# Edits to a nanobody against the DinB protein of Chloroflexota

The target is the damage-inducible protein DinB from Chloroflexota.

Target sequence: MNKSEIATLIHFNFWANNRILAACERISADEFTREHTPDSGWGSVRGMLVHTLDTEYGWRMVLQAQDGDAILQADDFGDVAALKHRWQLEQAAWFAYVDELSEDHINQGYGDDPQRGPKVWQTIVHVVTHGIQHRSEAAALLTGYGQSPGELDFDRFLQENSDL

Starting nanobody, with residues numbered sequentially along the chain: EVQLVESGGGQVETGGSLRLSCQASGSTSEIKFNAWFRQRPGKEREFVATILTKSGYATYGSSVKGRFTISRDNAKSTVYLQMNSLKPEDTAVYYCYAFLRNGESWGQGTQVTVSS

Computed backbone of the complex, before any changes:
Amino acid sequence: MNKSEIATLIHFNFWANNRILAACERISADEFTREHTPDSGWGSVRGMLVHTLDTEYGWRMVLQAQDGDAILQADDFGDVAALKHRWQLEQAAWFAYVDELSEDHINQGYGDDPQRGPKVWQTIVHVVTHGIQHRSEAAALLTGYGQSPGELDFDRFLQENSDL
Amino acid sequence: EVQLVESGGGQVETGGSLRLSCQASGSTSEIKFNAWFRQRPGKEREFVATILTKSGYATYGSSVKGRFTISRDNAKSTVYLQMNSLKPEDTAVYYCYAFLRNGESWGQGTQVTVSS
Repeated sequence: MNKSEIATLIHFNFWANNRILAACERISADEFTREHTPDSGWGSVRGMLVHTLDTEYGWRMVLQAQDGDAILQADDFGDVAALKHRWQLEQAAWFAYVDELSEDHINQGYGDDPQRGPKVWQTIVHVVTHGIQHRSEAAALLTGYGQSPGELDFDRFLQENSDL
Repeated sequence: EVQLVESGGGQVETGGSLRLSCQASGSTSEIKFNAWFRQRPGKEREFVATILTKSGYATYGSSVKGRFTISRDNAKSTVYLQMNSLKPEDTAVYYCYAFLRNGESWGQGTQVTVSS
């Protein structure tokens, strides 16, 4: 994969995150934290989104060979505003990381066993596809609360962001 | 280590303009992006804007988009926030932020007060 393709995927990922977060601002605090799968640990809109954010953060730490010392947990985010704040920083950190990637780096393995592990681009695709999975789950809950985030697919993103 | 010092805060009337500056010193070549945050009275700190040091790509919070502009002079390691069409709701302490490969840095904050 090339740098332009990776940048498009990462910009799509955070565009979709921002649409979900906008829908979250239209639900009540009780709806944001309401558990639909008791004992699951992340069966609420908040829990699903914090897990998504934690996965983005964790993989960026791995890709940058940095220590991510803390797992982000649902209880770290008391409301939608707190979650948005942290996610905007993660978006900027990802965009900065992608800006610095080279074509060669994208197509190489990484970590302690680079021949056996995934390539950089494959891990980035995993982050994006993982985001799609959990945003779809959150969107179903939000729609049930009457606050659908609308279209979240890649085709809609391309229509709105033709200049990428 | 990076040190950040904000300036340009003050009092202004509704509809007025201010320009905040943030001077970085120390290991400034390690900065990956800069941001502005603000904390309104009785509220949590909120995102205002980001700018990437390499590409200059900027993003904005919904409450300030179209009114505020973030910019960076890479040679001077200085970040600016041009604030136009100011409203009383923009009254806050404004914090400069730098994200580095191995950490982050915050300024001490500068007060902006918008009078009606």

Every structure and every binding effect described here is a computed prediction; nothing was measured in a laboratory.

## 1. Arg101Ser

The first mutant carries the edit Arg101Ser, made on the starting design, which is the best design so far. Arg101 sits in CDR3. Its backbone hydrogen-bonds to the target's Gln66, and its long, positively charged side chain lies against the same residue. Serine is small, polar and uncharged.

Predicted affinity stays about the same, so the edit is not carried forward. In the model, Ser101 keeps the backbone hydrogen bond to Gln66 but loses the side-chain contact. The likely reason for the small effect is that the surviving bond comes from the backbone, which both residues have.

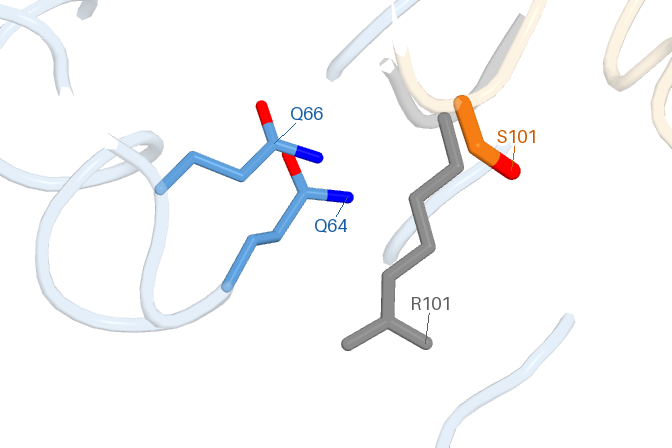
Close-up of Arg101Ser with the target's Gln64 and Gln66; the old side chain is gray, the new one orange and the target's residues blue. Dashes in these pictures mark polar contacts in a single prediction; the text goes by what most predictions agree on, which may be fewer bonds.

## 2. Leu52Val

The next mutant, again built on the starting design, carries Leu52Val. Leu52 is in CDR2, where its nonpolar side chain rests against the target's Phe95 and Ala96. Valine is also nonpolar, but one carbon smaller.

Predicted affinity decreases, and the starting design remains the best so far. The mutant's placement on the target is not predicted reliably, so no new contacts can be read from it. Valine is still hydrophobic, so a loss of nonpolar character cannot account for the drop, and the contacts offer no other explanation.

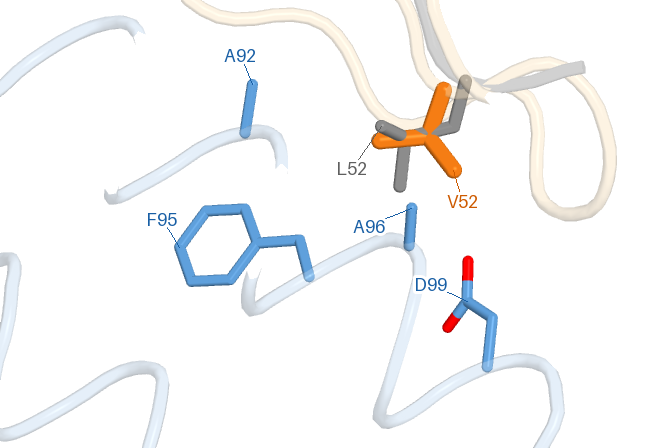
Close-up of Leu52Val with the target's Ala92, Phe95, Ala96 and Asp99.

## 3. Leu52Pro

The same CDR2 position now receives proline: Leu52Pro, on the starting design. The residue being replaced is the same leucine, in contact with Phe95 and Ala96 of the target. Proline is nonpolar too, but its side chain closes into a ring with its own backbone.

This edit also lowers predicted affinity, and it is dropped. Once more the model gives no dependable placement, so the fate of the contacts with Phe95 and Ala96 is unknown. One plausible reason is proline's stiffness, which may not suit this loop.

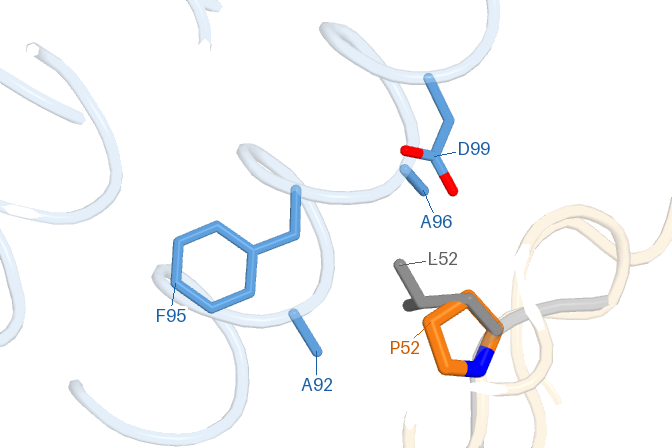
Leu52Pro laid onto the earlier design's pose, with the target's Ala92, Phe95, Ala96 and Asp99.

## 4. Lys32Ser

In this mutant of the starting design the edit is Lys32Ser, in CDR1. Lys32 lies against the target's Glu100 and forms a salt bridge with it, positive charge to negative. Serine cannot form a salt bridge, though it can still hydrogen-bond.

Predicted affinity hardly moves, and the best design so far keeps its lysine. Ser32 is modelled with a hydrogen bond to Glu100 in place of the salt bridge. Elsewhere in the interface, the backbone of the binder's Ser55 gains a hydrogen bond to the target's Asp99. The new polar contacts probably make up for the lost charge pair.

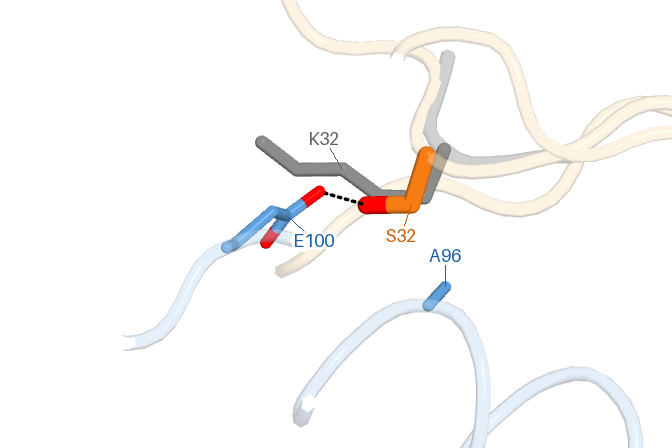
Close-up of Lys32Ser with the target's Ala96 and Glu100.

## 5. Ser55Gln

Ser55Gln is the next edit, still on the starting design. Ser55 is a small CDR2 residue that hydrogen-bonds to the target's Asp99. Glutamine is also polar and uncharged, and able to hydrogen-bond, but it is considerably longer.

The result is a decrease in predicted affinity, so serine stays. The model does not settle on a trustworthy arrangement for this mutant, and the bond to Asp99 cannot be confirmed. Since both residues are polar, the extra size of glutamine is the likelier problem.

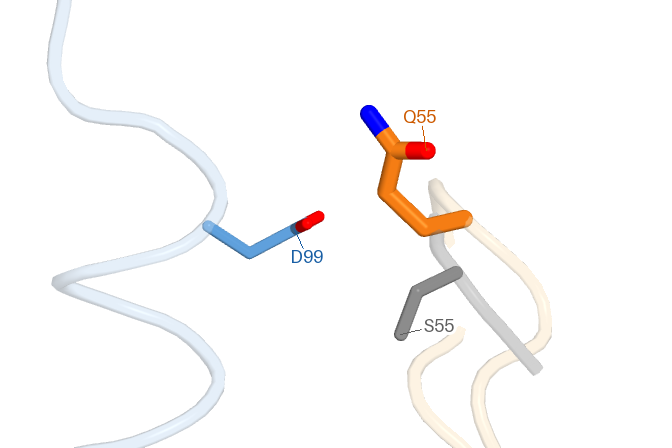
Close-up of Ser55Gln with the target's Asp99.

## 6. Phe99Leu

Attention returns to CDR3 with Phe99Leu, on the starting design. The aromatic ring of Phe99 sits against the target's Ala93. Leucine is hydrophobic as well, but smaller and not aromatic.

Predicted affinity decreases sharply, and the edit is rejected. No reliable pose is available for the mutant, so it is unclear whether Leu99 touches Ala93 at all. The contacts do not explain why a swap between two hydrophobic residues should cost so much.

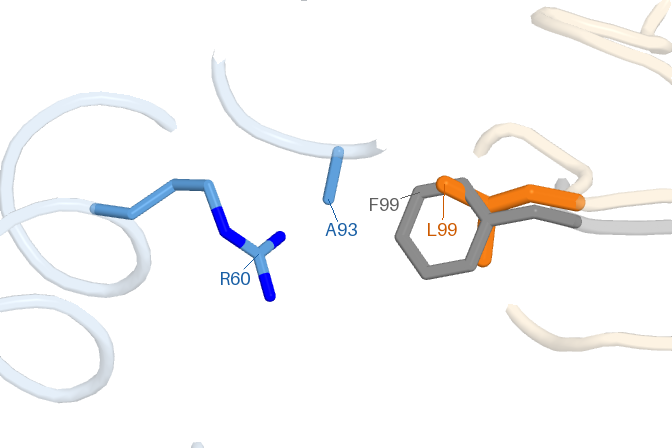
Close-up of Phe99Leu with the target's Arg60 and Ala93.

## 7. Phe33Trp

This mutant of the starting design carries Phe33Trp. Phe33, in CDR1, makes nonpolar contacts with three target residues: Leu89, Ala92 and Ala93. Tryptophan keeps the aromatic character but is larger, with a double ring that includes a polar N–H group.

A large decrease in predicted affinity follows, and phenylalanine is retained. The model cannot place the mutant with confidence, so none of the three contacts can be confirmed. The bulk of tryptophan may be too much for the space that phenylalanine occupies.

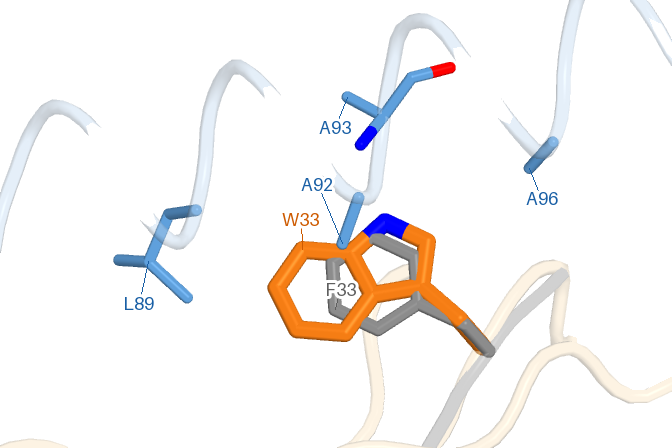
Phe33Trp laid onto the earlier design's pose, with the target's Leu89, Ala92, Ala93 and Ala96.

## 8. Phe99Gly

Position 99 in CDR3 is edited again, this time to glycine: Phe99Gly, on the starting design. As before, the phenylalanine being replaced touches the target's Ala93. Glycine has no side chain beyond a hydrogen atom, so the edit removes the ring entirely.

Predicted affinity increases. Phe99Gly is carried forward, and the design containing it becomes the best so far. Gly99 makes no lasting contact with the target. The only new feature is that the binder's Glu44 comes near the target's Asp79, and two negative charges close together should not help. The contacts therefore do not explain the gain. They do show that the contact with Ala93 is dispensable, even though leucine at this position is predicted to be very costly.

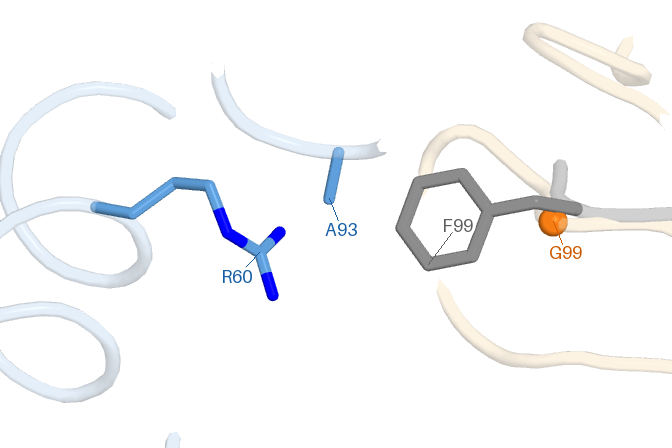
Close-up of Phe99Gly with the target's Arg60 and Ala93.

## 9. Phe33Tyr

Built on the design with Gly99, this mutant carries Phe33Tyr. In that design, Phe33 of CDR1 rests against the target's Ala92 and Ala93. Tyrosine is the closest aromatic relative of phenylalanine, differing by a single hydroxyl group.

Predicted affinity goes down, and Phe33 stays. Yet the listed contacts are unchanged, as Tyr33 still meets Ala92 and Ala93. The likely cost is the added polar hydroxyl, which gains no listed partner among these nonpolar neighbors.

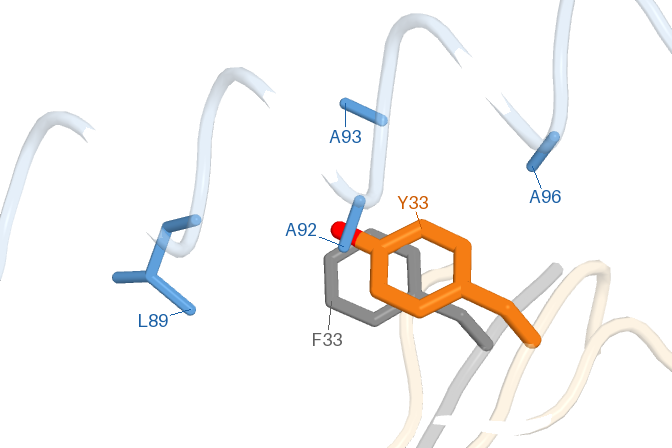
Close-up of Phe33Tyr with the target's Leu89, Ala92, Ala93 and Ala96.

## 10. Asn102Arg

The edit here is Asn102Arg, on the same best design so far. Asn102 is a CDR3 residue whose polar side chain lies beside the target's Gln66. Arginine is much longer and carries a positive charge.

The edit leaves predicted affinity roughly where it was and is not adopted. Arg102 still lies against Gln66. With a neutral polar partner, the new charge probably has little to pair with, which fits the absence of a clear gain.

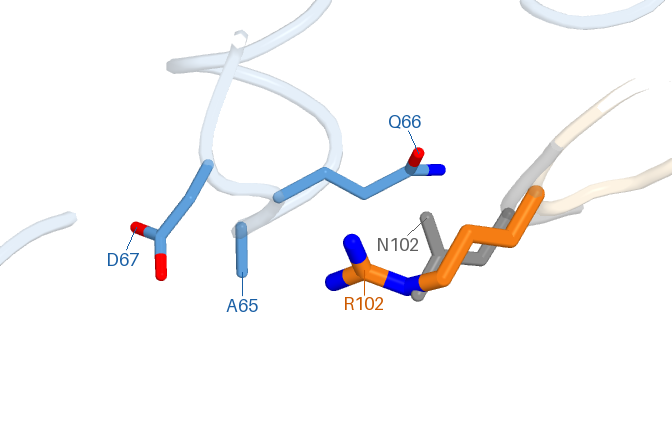
Close-up of Asn102Arg with the target's Ala65, Gln66 and Asp67.

## 11. Phe33Leu

Phe33Leu is tested next, also on the design with Gly99. The starting point is the same CDR1 phenylalanine in contact with Ala92 and Ala93 of the target. Leucine preserves hydrophobicity but gives up the flat aromatic ring and some of the size.

Predicted affinity falls by a large amount, and the edit goes no further. The mutant's pose is too uncertain to show which contacts remain. Hydrophobicity alone seems not to be enough here, and the loss of the ring is a likely reason.

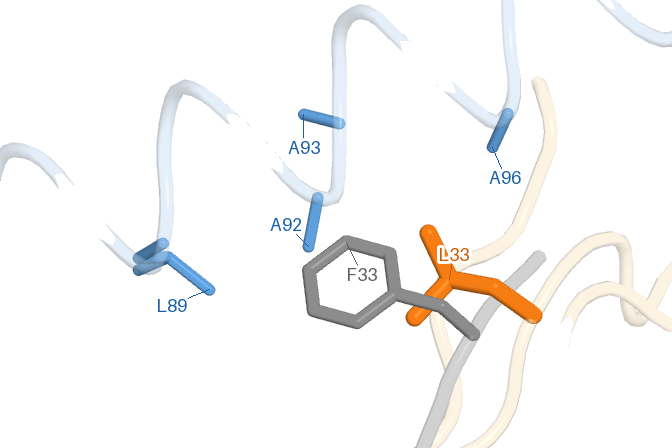
Close-up of Phe33Leu with the target's Leu89, Ala92, Ala93 and Ala96.

## 12. Leu52Val, revisited

Leu52Val was tried earlier on the starting design; now it is made on the design with Gly99. Leu52, in CDR2, still lies against the target's Phe95 and Ala96.

This time predicted affinity increases. Leu52Val is carried forward alongside Phe99Gly, giving a new best design so far. Val52 keeps contact with both Phe95 and Ala96, and the binder's Glu44 is no longer listed near the target's Asp79. Easing that repulsion may contribute, though this is only an inference. The same edit lowered predicted affinity when Phe99 was present, so its effect depends on the rest of the design. The contacts do not show how positions 52 and 99 influence each other.

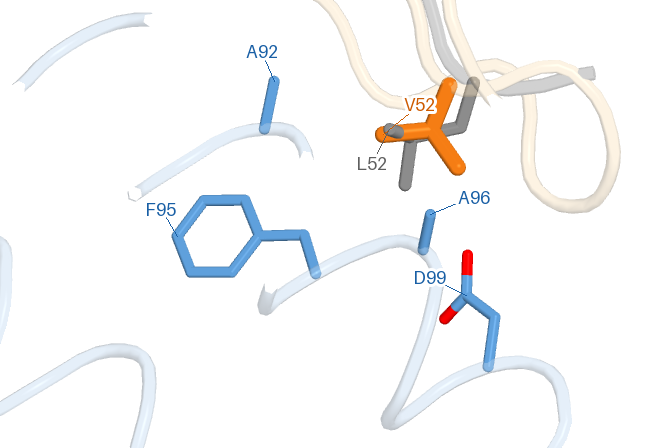
Close-up of Leu52Val in the design with Gly99, with the target's Ala92, Phe95, Ala96 and Asp99.

## 13. Tyr57Asn

The design with Val52 and Gly99 now receives Tyr57Asn. The binder's Tyr57 is in CDR2, and its aromatic side chain contacts the target's His11 and Phe95. Asparagine is smaller, polar and not aromatic.

Predicted affinity decreases, so the tyrosine is kept. Asn57 is left with only marginal contact with His11 and Phe95. The likely reason is the loss of a large aromatic surface beside two target residues that are themselves aromatic.

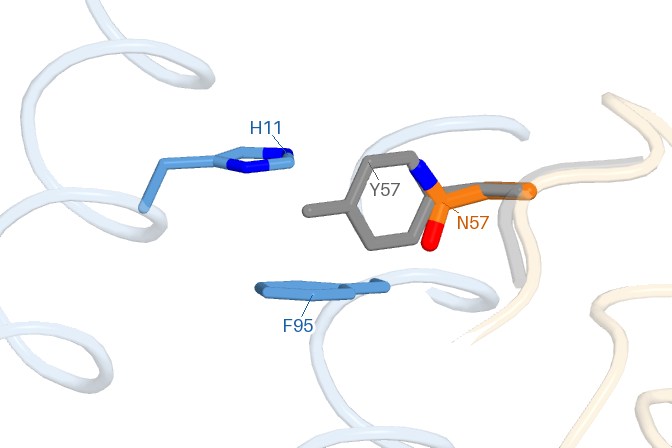
Close-up of Tyr57Asn with the target's His11 and Phe95.

## 14. Tyr57Arg

Arginine is placed at the same CDR2 position in the edit Tyr57Arg, on the same design. The tyrosine again begins in contact with His11 and Phe95 of the target. Arginine is comparably long, but it is charged and lacks an aromatic ring.

Here too predicted affinity drops, and the edit is discarded. Arg57 still reaches both His11 and Phe95, so contact by itself is not sufficient. A charged, flexible side chain is probably a poorer partner for Phe95 than an aromatic one.

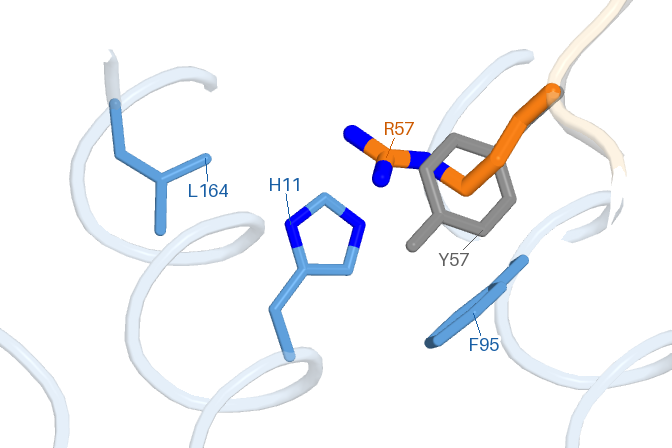
Close-up of Tyr57Arg with the target's His11, Phe95 and Leu164.

## 15. Phe33Val

CDR1 is edited once more with Phe33Val, on the design with Val52 and Gly99. In this design, Phe33 touches the target's Leu89, Ala92 and Ala93. Valine is nonpolar but far smaller, with no ring.

The outcome is a large decrease in predicted affinity, and phenylalanine remains. Val33 keeps only the contact with Ala92. The backbone hydrogen bond from the binder's Arg101 to the target's Gln66 disappears as well. Valine is probably too small to cover the nonpolar patch that phenylalanine fills.

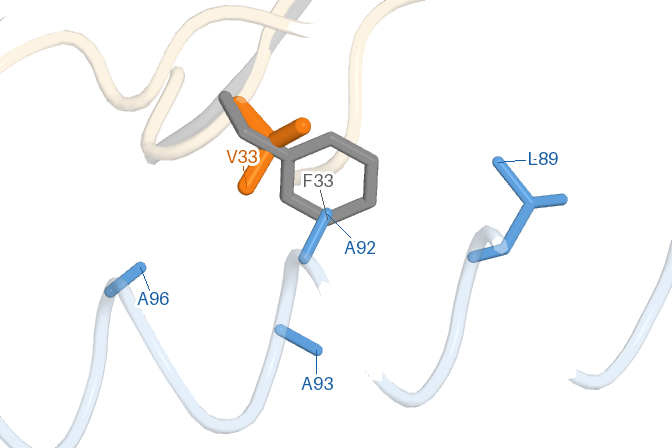
Close-up of Phe33Val with the target's Leu89, Ala92, Ala93 and Ala96.

## 16. Tyr97Gly

Tyr97Gly changes another CDR3 residue in the best design so far. Tyr97 lies against the target's Leu89. Replacing it with glycine takes away the whole aromatic side chain.

Predicted affinity increases, and Tyr97Gly joins Leu52Val and Phe99Gly in the new best design so far. Gly97 has no steady contact with the target, but nearby Arg101 is modelled differently. Its backbone now hydrogen-bonds to the target's Arg60 instead of Gln66, while its side chain lies against Gln66 and forms a salt bridge with Glu100. These new contacts may compensate for the one lost at Leu89, although the model does not establish that they cause the gain.

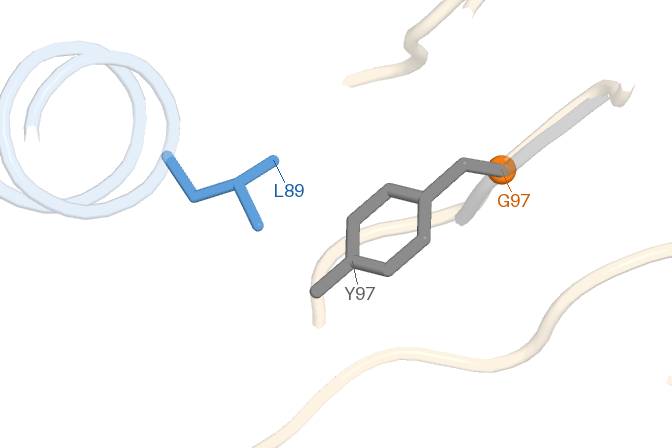
Close-up of Tyr97Gly with the target's Leu89.

## 17. Tyr57Phe

This mutant of the new best design carries Tyr57Phe. The CDR2 tyrosine contacts the target's His11 and Phe95, as it did before. Phenylalanine has the same ring without the hydroxyl group.

No clear change in predicted affinity results, and the design keeps Tyr57. Phe57 makes the same two contacts. The hydroxyl therefore seems dispensable, while the aromatic ring appears to be the useful part.

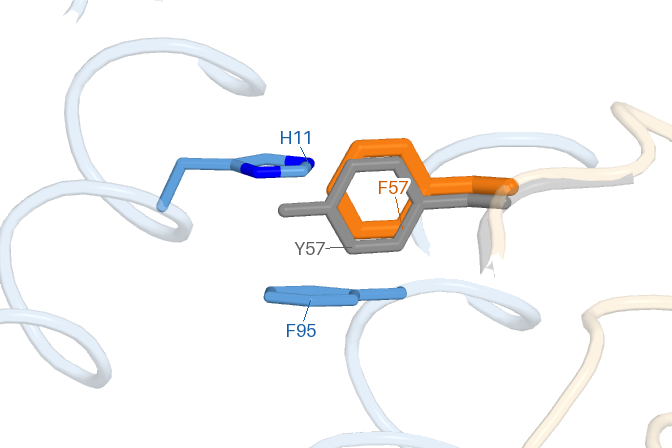
Close-up of Tyr57Phe with the target's His11 and Phe95.

## 18. Arg101Lys

Arg101Lys is made on the design with Val52, Gly97 and Gly99. Arg101, in CDR3, now has a backbone hydrogen bond to the target's Arg60, side-chain contacts with Gln64 and Gln66, and a salt bridge with Glu100. Lysine keeps the positive charge on a differently shaped side chain.

Predicted affinity is about the same, so arginine is left in place. Lys101 retains the backbone bond to Arg60 and the contact with Gln66, but the contact with Gln64 and the salt bridge are no longer seen. That salt bridge is probably not a major contributor, since its loss carries no clear penalty.

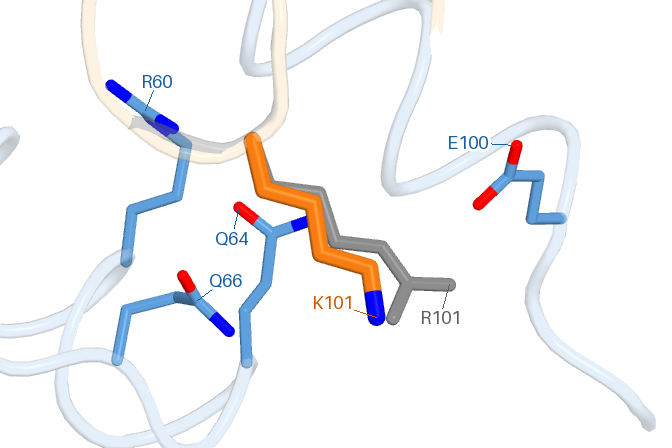
Close-up of Arg101Lys with the target's Arg60, Gln64, Gln66 and Glu100.

## The final design

The overall best design combines Phe99Gly, Leu52Val and Tyr97Gly. Its predicted affinity is far higher than that of the starting design, and its interface is modelled with confidence.

Final nanobody sequence: EVQLVESGGGQVETGGSLRLSCQASGSTSEIKFNAWFRQRPGKEREFVATIVTKSGYATYGSSVKGRFTISRDNAKSTVYLQMNSLKPEDTAVYYCGAGLRNGESWGQGTQVTVSS

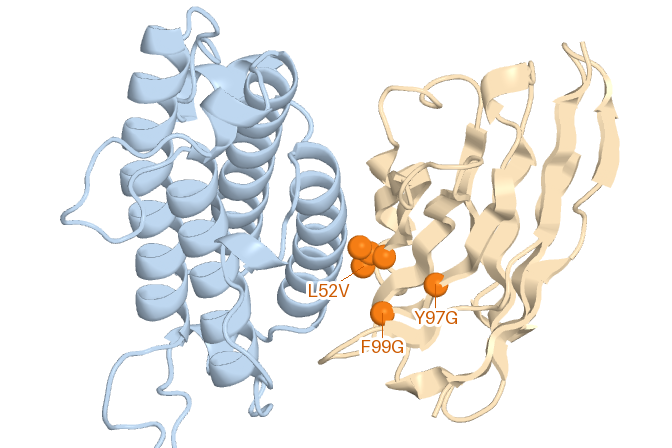
The whole final complex, with the target in pale blue, the binder in pale orange, and the side chains that differ from the start shown as orange spheres.

## What this target wants from a binder

The predictions favor a nonpolar, aromatic center to the interface. Phe33 in CDR1 is its most demanding position, facing the target's Leu89, Ala92 and Ala93. Tryptophan, leucine and valine there all bring large predicted losses, and even tyrosine brings a plain one. The safest choice is to keep phenylalanine.

Position 57 in CDR2 calls for an aromatic ring beside the target's His11 and Phe95. Tyrosine and phenylalanine are predicted to serve equally well, whereas asparagine and arginine do not. At position 52, which faces Phe95 and Ala96, a compact nonpolar residue is favored, but with a condition: valine helps once Gly99 is present and hurts when Phe99 is. Proline was unfavorable in the one background where it was tried.

Around this center, small polar contacts matter. Ser55 hydrogen-bonds to the target's Asp99, and the longer glutamine is predicted to be worse. Position 32, near Glu100, is more tolerant, accepting either lysine or serine. Position 101 tolerates changes too, with serine tested in the starting design and lysine in the final one. Asn102 could become arginine without clear effect, but that was tested before Tyr97Gly. In the final model it hydrogen-bonds to the target's Tyr57 and to the backbone of Asp67, so the earlier result may no longer apply.

In CDR3, the predictions favor glycine at positions 97 and 99, even though each edit removes an aromatic contact. This is not a general license to shrink side chains, because leucine at position 99 was strongly unfavorable in the starting design. The broader lesson is that a visible contact is not always a valuable one, and that an edit rejected in one design can deserve another test after its surroundings change.